Designing a minibinder against a SnoaL-like protein

The target is a SnoaL-like domain-containing protein from Micrococcaceae.

Target sequence: MTEPTPSQKFHAIITAIATGELEALDSLVRYDIVDHNLIPAQGDGRPGLKYWAKSLRQAIPDLTGTVQDTVAEANKVAGRVQWAGTHSGDYMGVAATDAWIEFESFYILHFSDGLAVEWWDGTDTRQALRQAGATLTLPSPDREGSRW

Starting binder: GYDYRMIYEKQPAILKLPSGEELEVEVLEVLAITIDTDTGKEKVRKIYQFSKETLKELARRSQ

Predicted structure:
């Protein structure tokens, strides 16, 4: 048995995203993968992940992604990825600033029959945008709202 | 063993662009949680990203 481990497949998925070789996802991610963040998709599944990956590389054409660590158990892996590159294109409505940006993502993947079938994504977009000169501010709580 | 969860919660926020323009946006507060199932202990990381509705709006705005 020489099947890659979930951690090895996680590395391959991150490599595909970072390099833009998104056809590699066809052998790593099931077409109907469930994405558990709150983004409804046409990209429910592999097309959504490819769209996201394309958008990231359009904003950061020199994107690199380094897997910082993984924790794997059975058919599951949680991984932390450091993304880095030059803010050279529009990213989330922010025009290119040419700033060097570094930010982390946390991913949880579940596998079935050797393919990723569930995906959770937590990306520190606030950190990325701050380095590009955009700030994200949360309003103070209003304990009574706007009503009286 | 271990278990893993992400919890997403929508919050309003203000995005200040490098130009100084301010936009009302919706973010997801993301709790990335690792749970030791033998002890019940949790490690939690909190981060912020845009909701999908906000991403769609920002994409329309930049066209």
């Amino acid at each position: 048995m020489t099947e890659p481990t979930p951690s090895q497949k996680f590395h391959a998925i991150i490599t595909a995203i970072a390099t833009g070789e998104l056809e590699a996802l066809d052998s790593l991610v099931r077409y109907d993968i469930v994405d558990h963040n709150l983004i409804p998709a046409q990209g429910d599944g592999r097309p959504g992940l490819k769209y996201w990956a394309k958008s990231l590389r359009q904003a950061i054409p020199d994107l690199t992604g380094t897997v910082q660590d993984t924790v794997a158990e059975a058919n599951k892996v949680a991984g932390r990825v450091q993304w880095a590159g030059t803010h050279s294109g529009d990213y989330m409505g922010v025009a290119a600033t040419d700033a060097w940006i570094e930010f982390e993502s946390f991913y949880i993947l579940h596998f079935s029959d050797g393919l990723a079938v569930e995906w959770w994504d937590g990306t520190d977009t606030r950190q990325a945008l701050r380095q590009a000169g955009a700030t994200l501010t949360l309003p103070s709580p209003d304990r009574e709202g706007s009503r009286w | 063993g271990y278990d893993y969860r992400m919890i997403y919660e929508k919050q309003p926020a203000i995005l200040k662009l490098p130009s100084g323009e301010e936009l009302e946006v919706e973010v997801l507060e993301v709790l990335a949680i690792t749970i030791d199932t033998d002890t019940g202990k949790e490690k939690v990381r909190k981060i912020y990203q845009f909701s999908k509705e906000t991403l769609k709006e920002l994409a329309r705005r930049s066209q």

Every structure and binding outcome here is computed, not measured in an experiment.

What does M6A+L15V do to the starting binder? The variant ranks far lower and cannot be placed reliably on the target. In the starting design, binder Met6 lies against target Phe106, Tyr107, Ile108, Trp120 and Asp121, and binder Leu15 meets target Leu136. Both substitutions shorten nonpolar side chains on the first strand, probably leaving gaps.

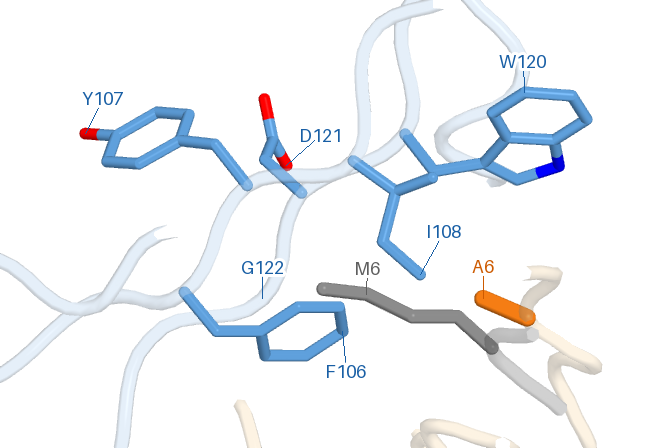
M6A near target Phe106, Ile108 and Trp120, with the old side chain gray, the new one orange and target residues blue. The close-ups each come from a single predicted structure, whose polar contacts are dashed; the text goes by what most predictions agree on, which may be fewer bonds.

How does L15E+L17M fare? It also ranks far lower, with no dependable binding geometry. Binder Leu17 only grazes target Val94, Gly133 and Ala134. A charge in place of Leu15, beside the target's nonpolar Leu136, is the likelier problem, though the substitutions are not separated.

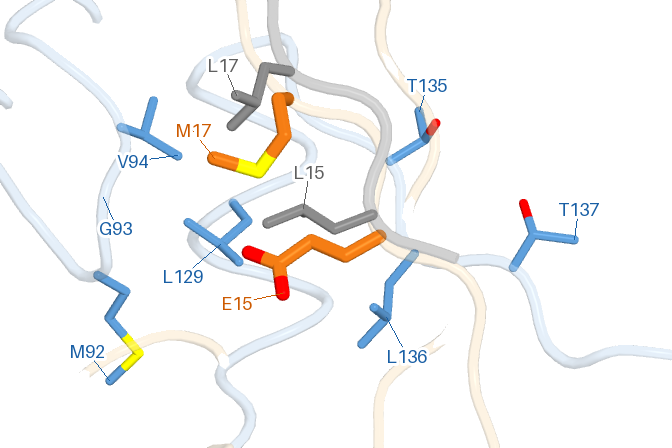
L15E+L17M laid onto the earlier design's pose, near target Met92, Val94 and Leu136.

What about L58I+R61F, in the binder's helix? The ranking holds about level, and the starting design remains the baseline. Ile58 rests on target Gly93, which Leu58 only brushed, while neither Arg61 nor Phe61 makes lasting contact. Both positions seem peripheral.

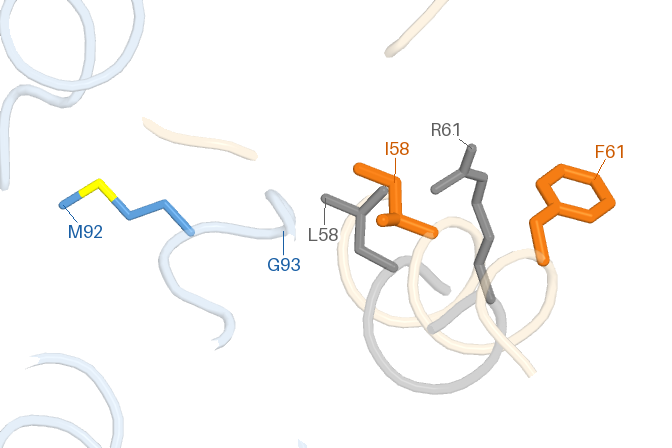
L58I+R61F with target Met92 and Gly93.

Where does M6Y+K16M land? It ranks lower. Binder Tyr6 keeps most of methionine's neighbors and adds a hydrogen bond to the backbone of target Phe106, while Met16 preserves the backbone pairing with target Thr135. Elsewhere, binder Phe50 loses target Thr125. A rigid ring may suit position 6 less than flexible methionine, but the contacts do not settle it.

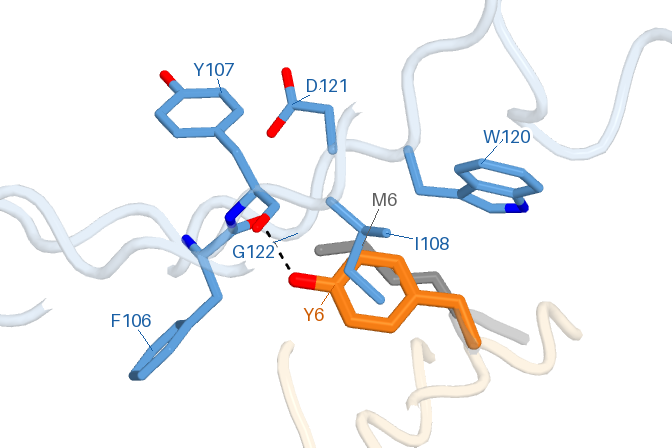
M6Y beside target Phe106, Ile108 and Trp120.

What comes of K16T+I47F? This variant ranks higher and becomes the baseline. On the binder's third strand, Phe47 covers the same target residues as isoleucine (Phe106, Gly122, Thr123 and Asp124), perhaps more fully. Thr16 keeps the pairing with target Thr135, and threonine's preference for strands may steady it. Binder Gln49 and Ser62 also gain hydrogen bonds to target Asp121 and Asp90, respectively. Neither substitution can take sole credit.

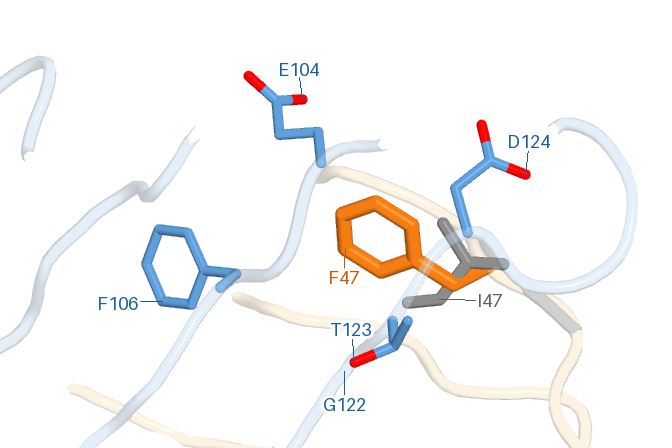
I47F among target Phe106, Gly122, Thr123 and Asp124.

How does E9D+Q49K compare with this baseline? It ranks lower. Binder position 9 has no persistent contact either way. Lys49 trades glutamine's hydrogen bonds to the backbone of target Asp121 and Thr123 for a salt bridge with Asp121 and a hydrogen bond to Asn37. The charge pair may not repay the cost of pulling lysine away from water.

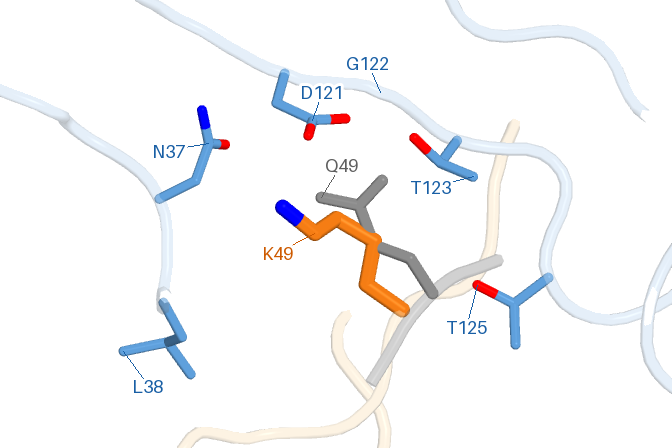
Q49K near target Asn37, Asp121 and Thr123.

What happens with L15I+Y48I? The result is a lower rank. Binder Ile15 sits against target Ala134 and Leu136, which the baseline's leucine only skims. Ile48 retains tyrosine's backbone bonds to target Thr125 and Arg126 and its contact with Leu138. Binder Pro12 and Met6 lose target Pro139 and Tyr107, respectively, but the substituted positions offer no clear explanation.

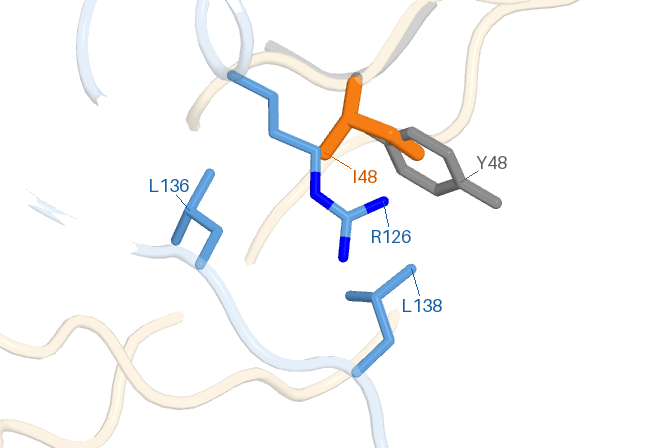
Y48I with target Arg126, Leu136 and Leu138.

Does Y4F+I14N change the ranking? It stays about the same, and the baseline is kept. Binder Phe4 gives up tyrosine's hydrogen bond to the backbone of target Val71 but still lies against Val71, Lys76, Ala78 and Ile108, so the hydroxyl appears dispensable. Asn14 pairs with target Thr137 through its backbone, just as isoleucine does.

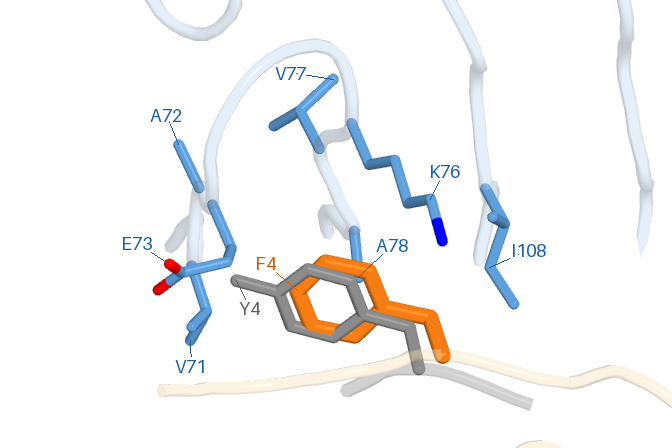
Y4F against target Val71, Lys76, Ala78 and Ile108.

And T16K+Q63R? The variant ranks lower. Restoring binder Lys16 leaves the pairing with target Thr135 intact, and neither residue at position 63 holds on to the target. The hydrogen bonds that Gln49 and Ser62 had gained disappear. This hints that Thr16 helps indirectly, although Q63R clouds the comparison.

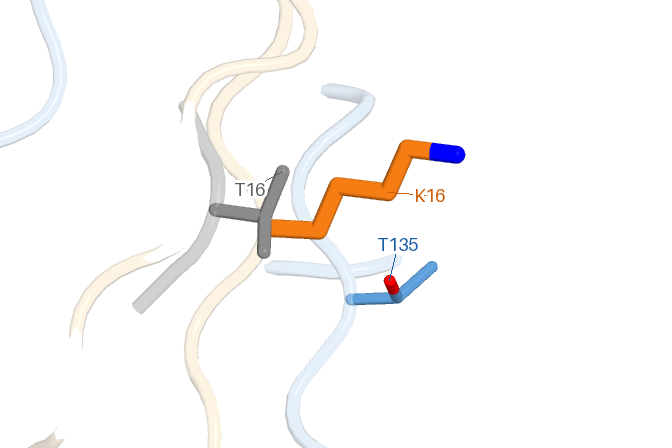
T16K beside target Thr135.

What is the effect of Y2K+K52Y? It ranks higher, and both substitutions enter the baseline. In the binder's helix, Lys52 reached only target Leu38, whereas Tyr52 spreads over Leu38, Ile39 and Pro40, a nonpolar loop that plausibly suits a flat ring. Binder Lys2 keeps the contact with target Val71 and adds a backbone hydrogen bond to Glu73. Either substitution could contribute.

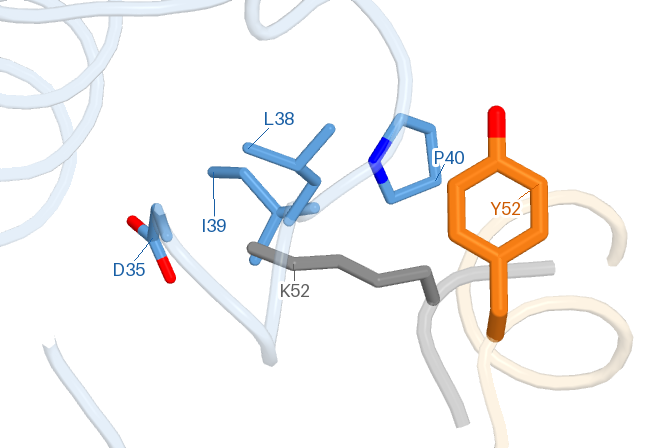
K52Y by target Leu38, Ile39 and Pro40.

How does A13L+Q49K turn out? It ranks far lower. Binder Leu13 extends alanine's contact with target Leu136 to Thr137 and Leu138, and Lys49 again gives up the bond to target Thr123 while forming a salt bridge with Asp121. Binder Tyr8 and Tyr48 lose hydrogen bonds to the backbone of target Asp121 and Arg126, respectively. The bulkier leucine may wedge the chains apart, though lysine may share the blame.

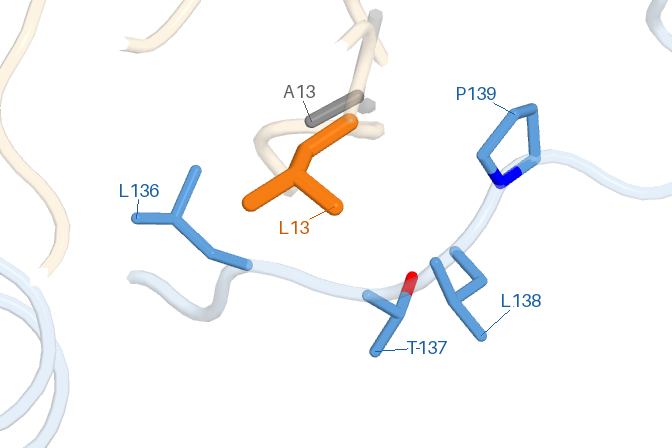
A13L next to target Leu136, Thr137 and Leu138.

What follows from K2Y+Y4L? The rank is essentially unchanged, so the baseline stands. Binder Tyr2 makes the same contacts as lysine. Leu4 loses tyrosine's hydrogen bonds to the target backbone from Val71 to Glu73 but still meets Lys76, Ala78 and Ile108, and binder Asp3 loses its salt bridge with Lys76. Nonpolar coverage may be enough here.

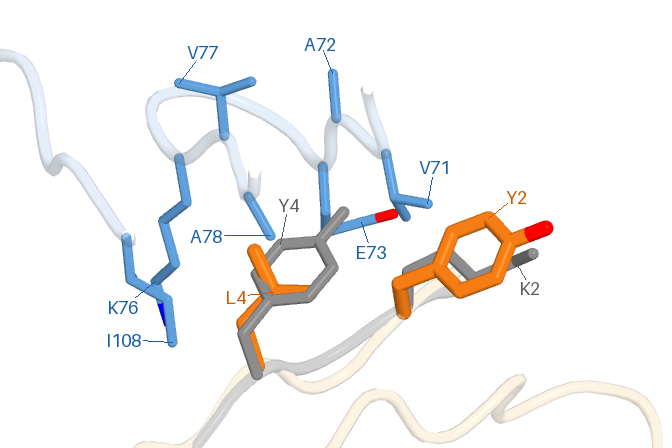
K2Y+Y4L near target Val71, Glu73, Lys76 and Ile108.

Where does F47H+L55Y stand? This pair ranks far lower. Binder His47 hydrogen-bonds to target Glu104 but leaves Phe106 and Gly122. Binder Tyr55 keeps leucine's contacts with target Pro40 and Met92 and adds Ile39. Losing nonpolar cover over Phe106 is a plausible cause, though crowding by tyrosine is possible too.

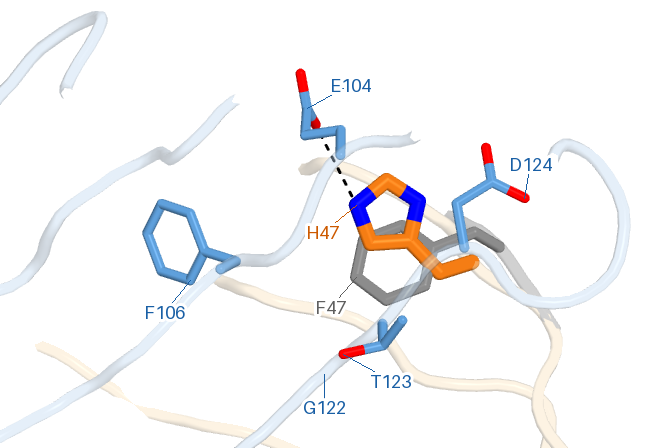
F47H with target Glu104, Phe106 and Thr123.

What does A13D+F50H bring? The variant ranks far lower, and its position on the target is uncertain. In the baseline, binder Ala13 touches target Leu136, and Phe50 nestles against target Met92, Thr125 and Leu129. Both substitutions bring polar groups to largely nonpolar surfaces, which probably compensate poorly for the water they lose.

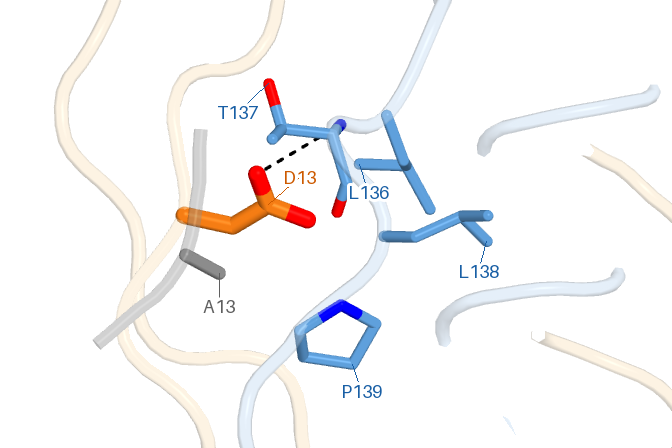
A13D near target Leu136 and Leu138.

How about Y4Q+F50W? It ranks lower. Binder Gln4 keeps a hydrogen bond to the backbone of target Val71 but no longer lies against Val71 or Lys76. Trp50 retains phenylalanine's contacts, reaches target Leu136 and bonds to the Met92 backbone, yet binder Tyr48 loses its pairing with target Arg126. Polarity at position 4 or excess bulk at 50 could be responsible.

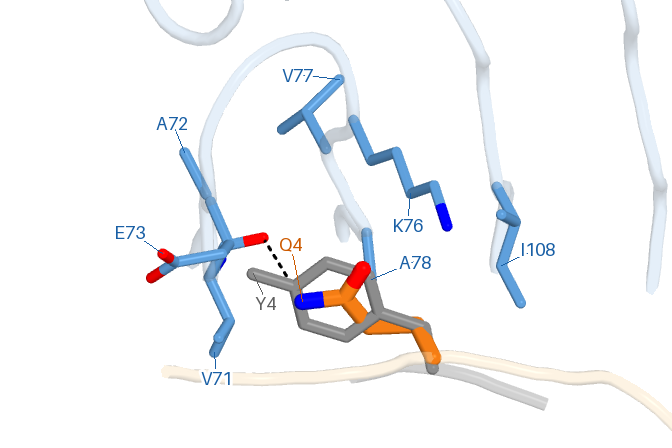
Y4Q beside target Val71, Ala78 and Ile108.

What happens with Y52W+L58Y? It ranks far lower. Binder Trp52 holds only target Ile39, losing Leu38 and Pro40, while Tyr58 merely grazes target Gly93. Binder Pro18 loses target Val94, and the pairing of Tyr48 with target Arg126 breaks. The larger rings may shift how the binder sits.

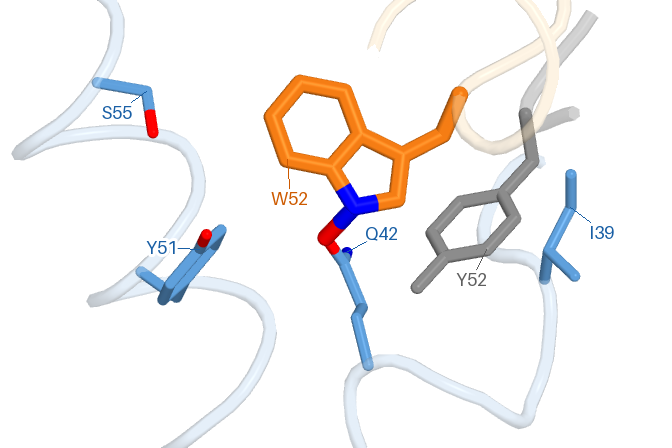
Y52W, with the old binder laid onto the new pose, near target Ile39, Gln42, Tyr51 and Ser55.

Which design is best overall? The one carrying Y2K+K16T+I47F+K52Y, which ranks higher than the start and has a confidently predicted interface.

Final binder: GKDYRMIYEKQPAILTLPSGEELEVEVLEVLAITIDTDTGKEKVRKFYQFSYETLKELARRSQ

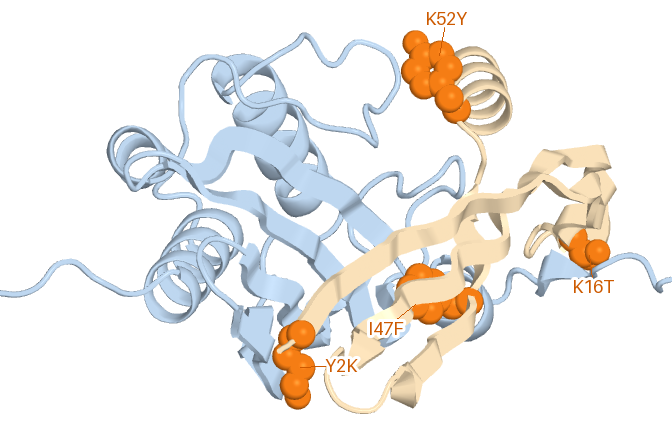
The final complex, with the target pale blue, the binder pale orange and side chains that differ from the start as orange spheres.

What does this target want from a binder? The predictions favor backbone pairing, from binder positions 14 and 16 to target Thr137 and Thr135 and from position 48 to Thr125 and Arg126, supported by well-fitted nonpolar side chains. These include binder Met6 against target Phe106, Ile108 and Trp120, Phe47 over Phe106, Phe50 against Met92 and Leu129, and Tyr52 across the loop from Leu38 to Pro40. They also favor a small residue at binder position 13, leucine at 15, threonine at 16, neutral glutamine at 49, and an aromatic residue or leucine at 4.

Because substitutions come in pairs, the cautions are inferences. The predictions disfavor charge at binder positions 13, 15 and 49, histidine at 47 and 50, shrinking or enlarging Met6, and extra bulk at 13, 50 and 52. An added hydrogen bond or salt bridge does not by itself improve predicted binding, especially when existing packing or backbone bonds are lost.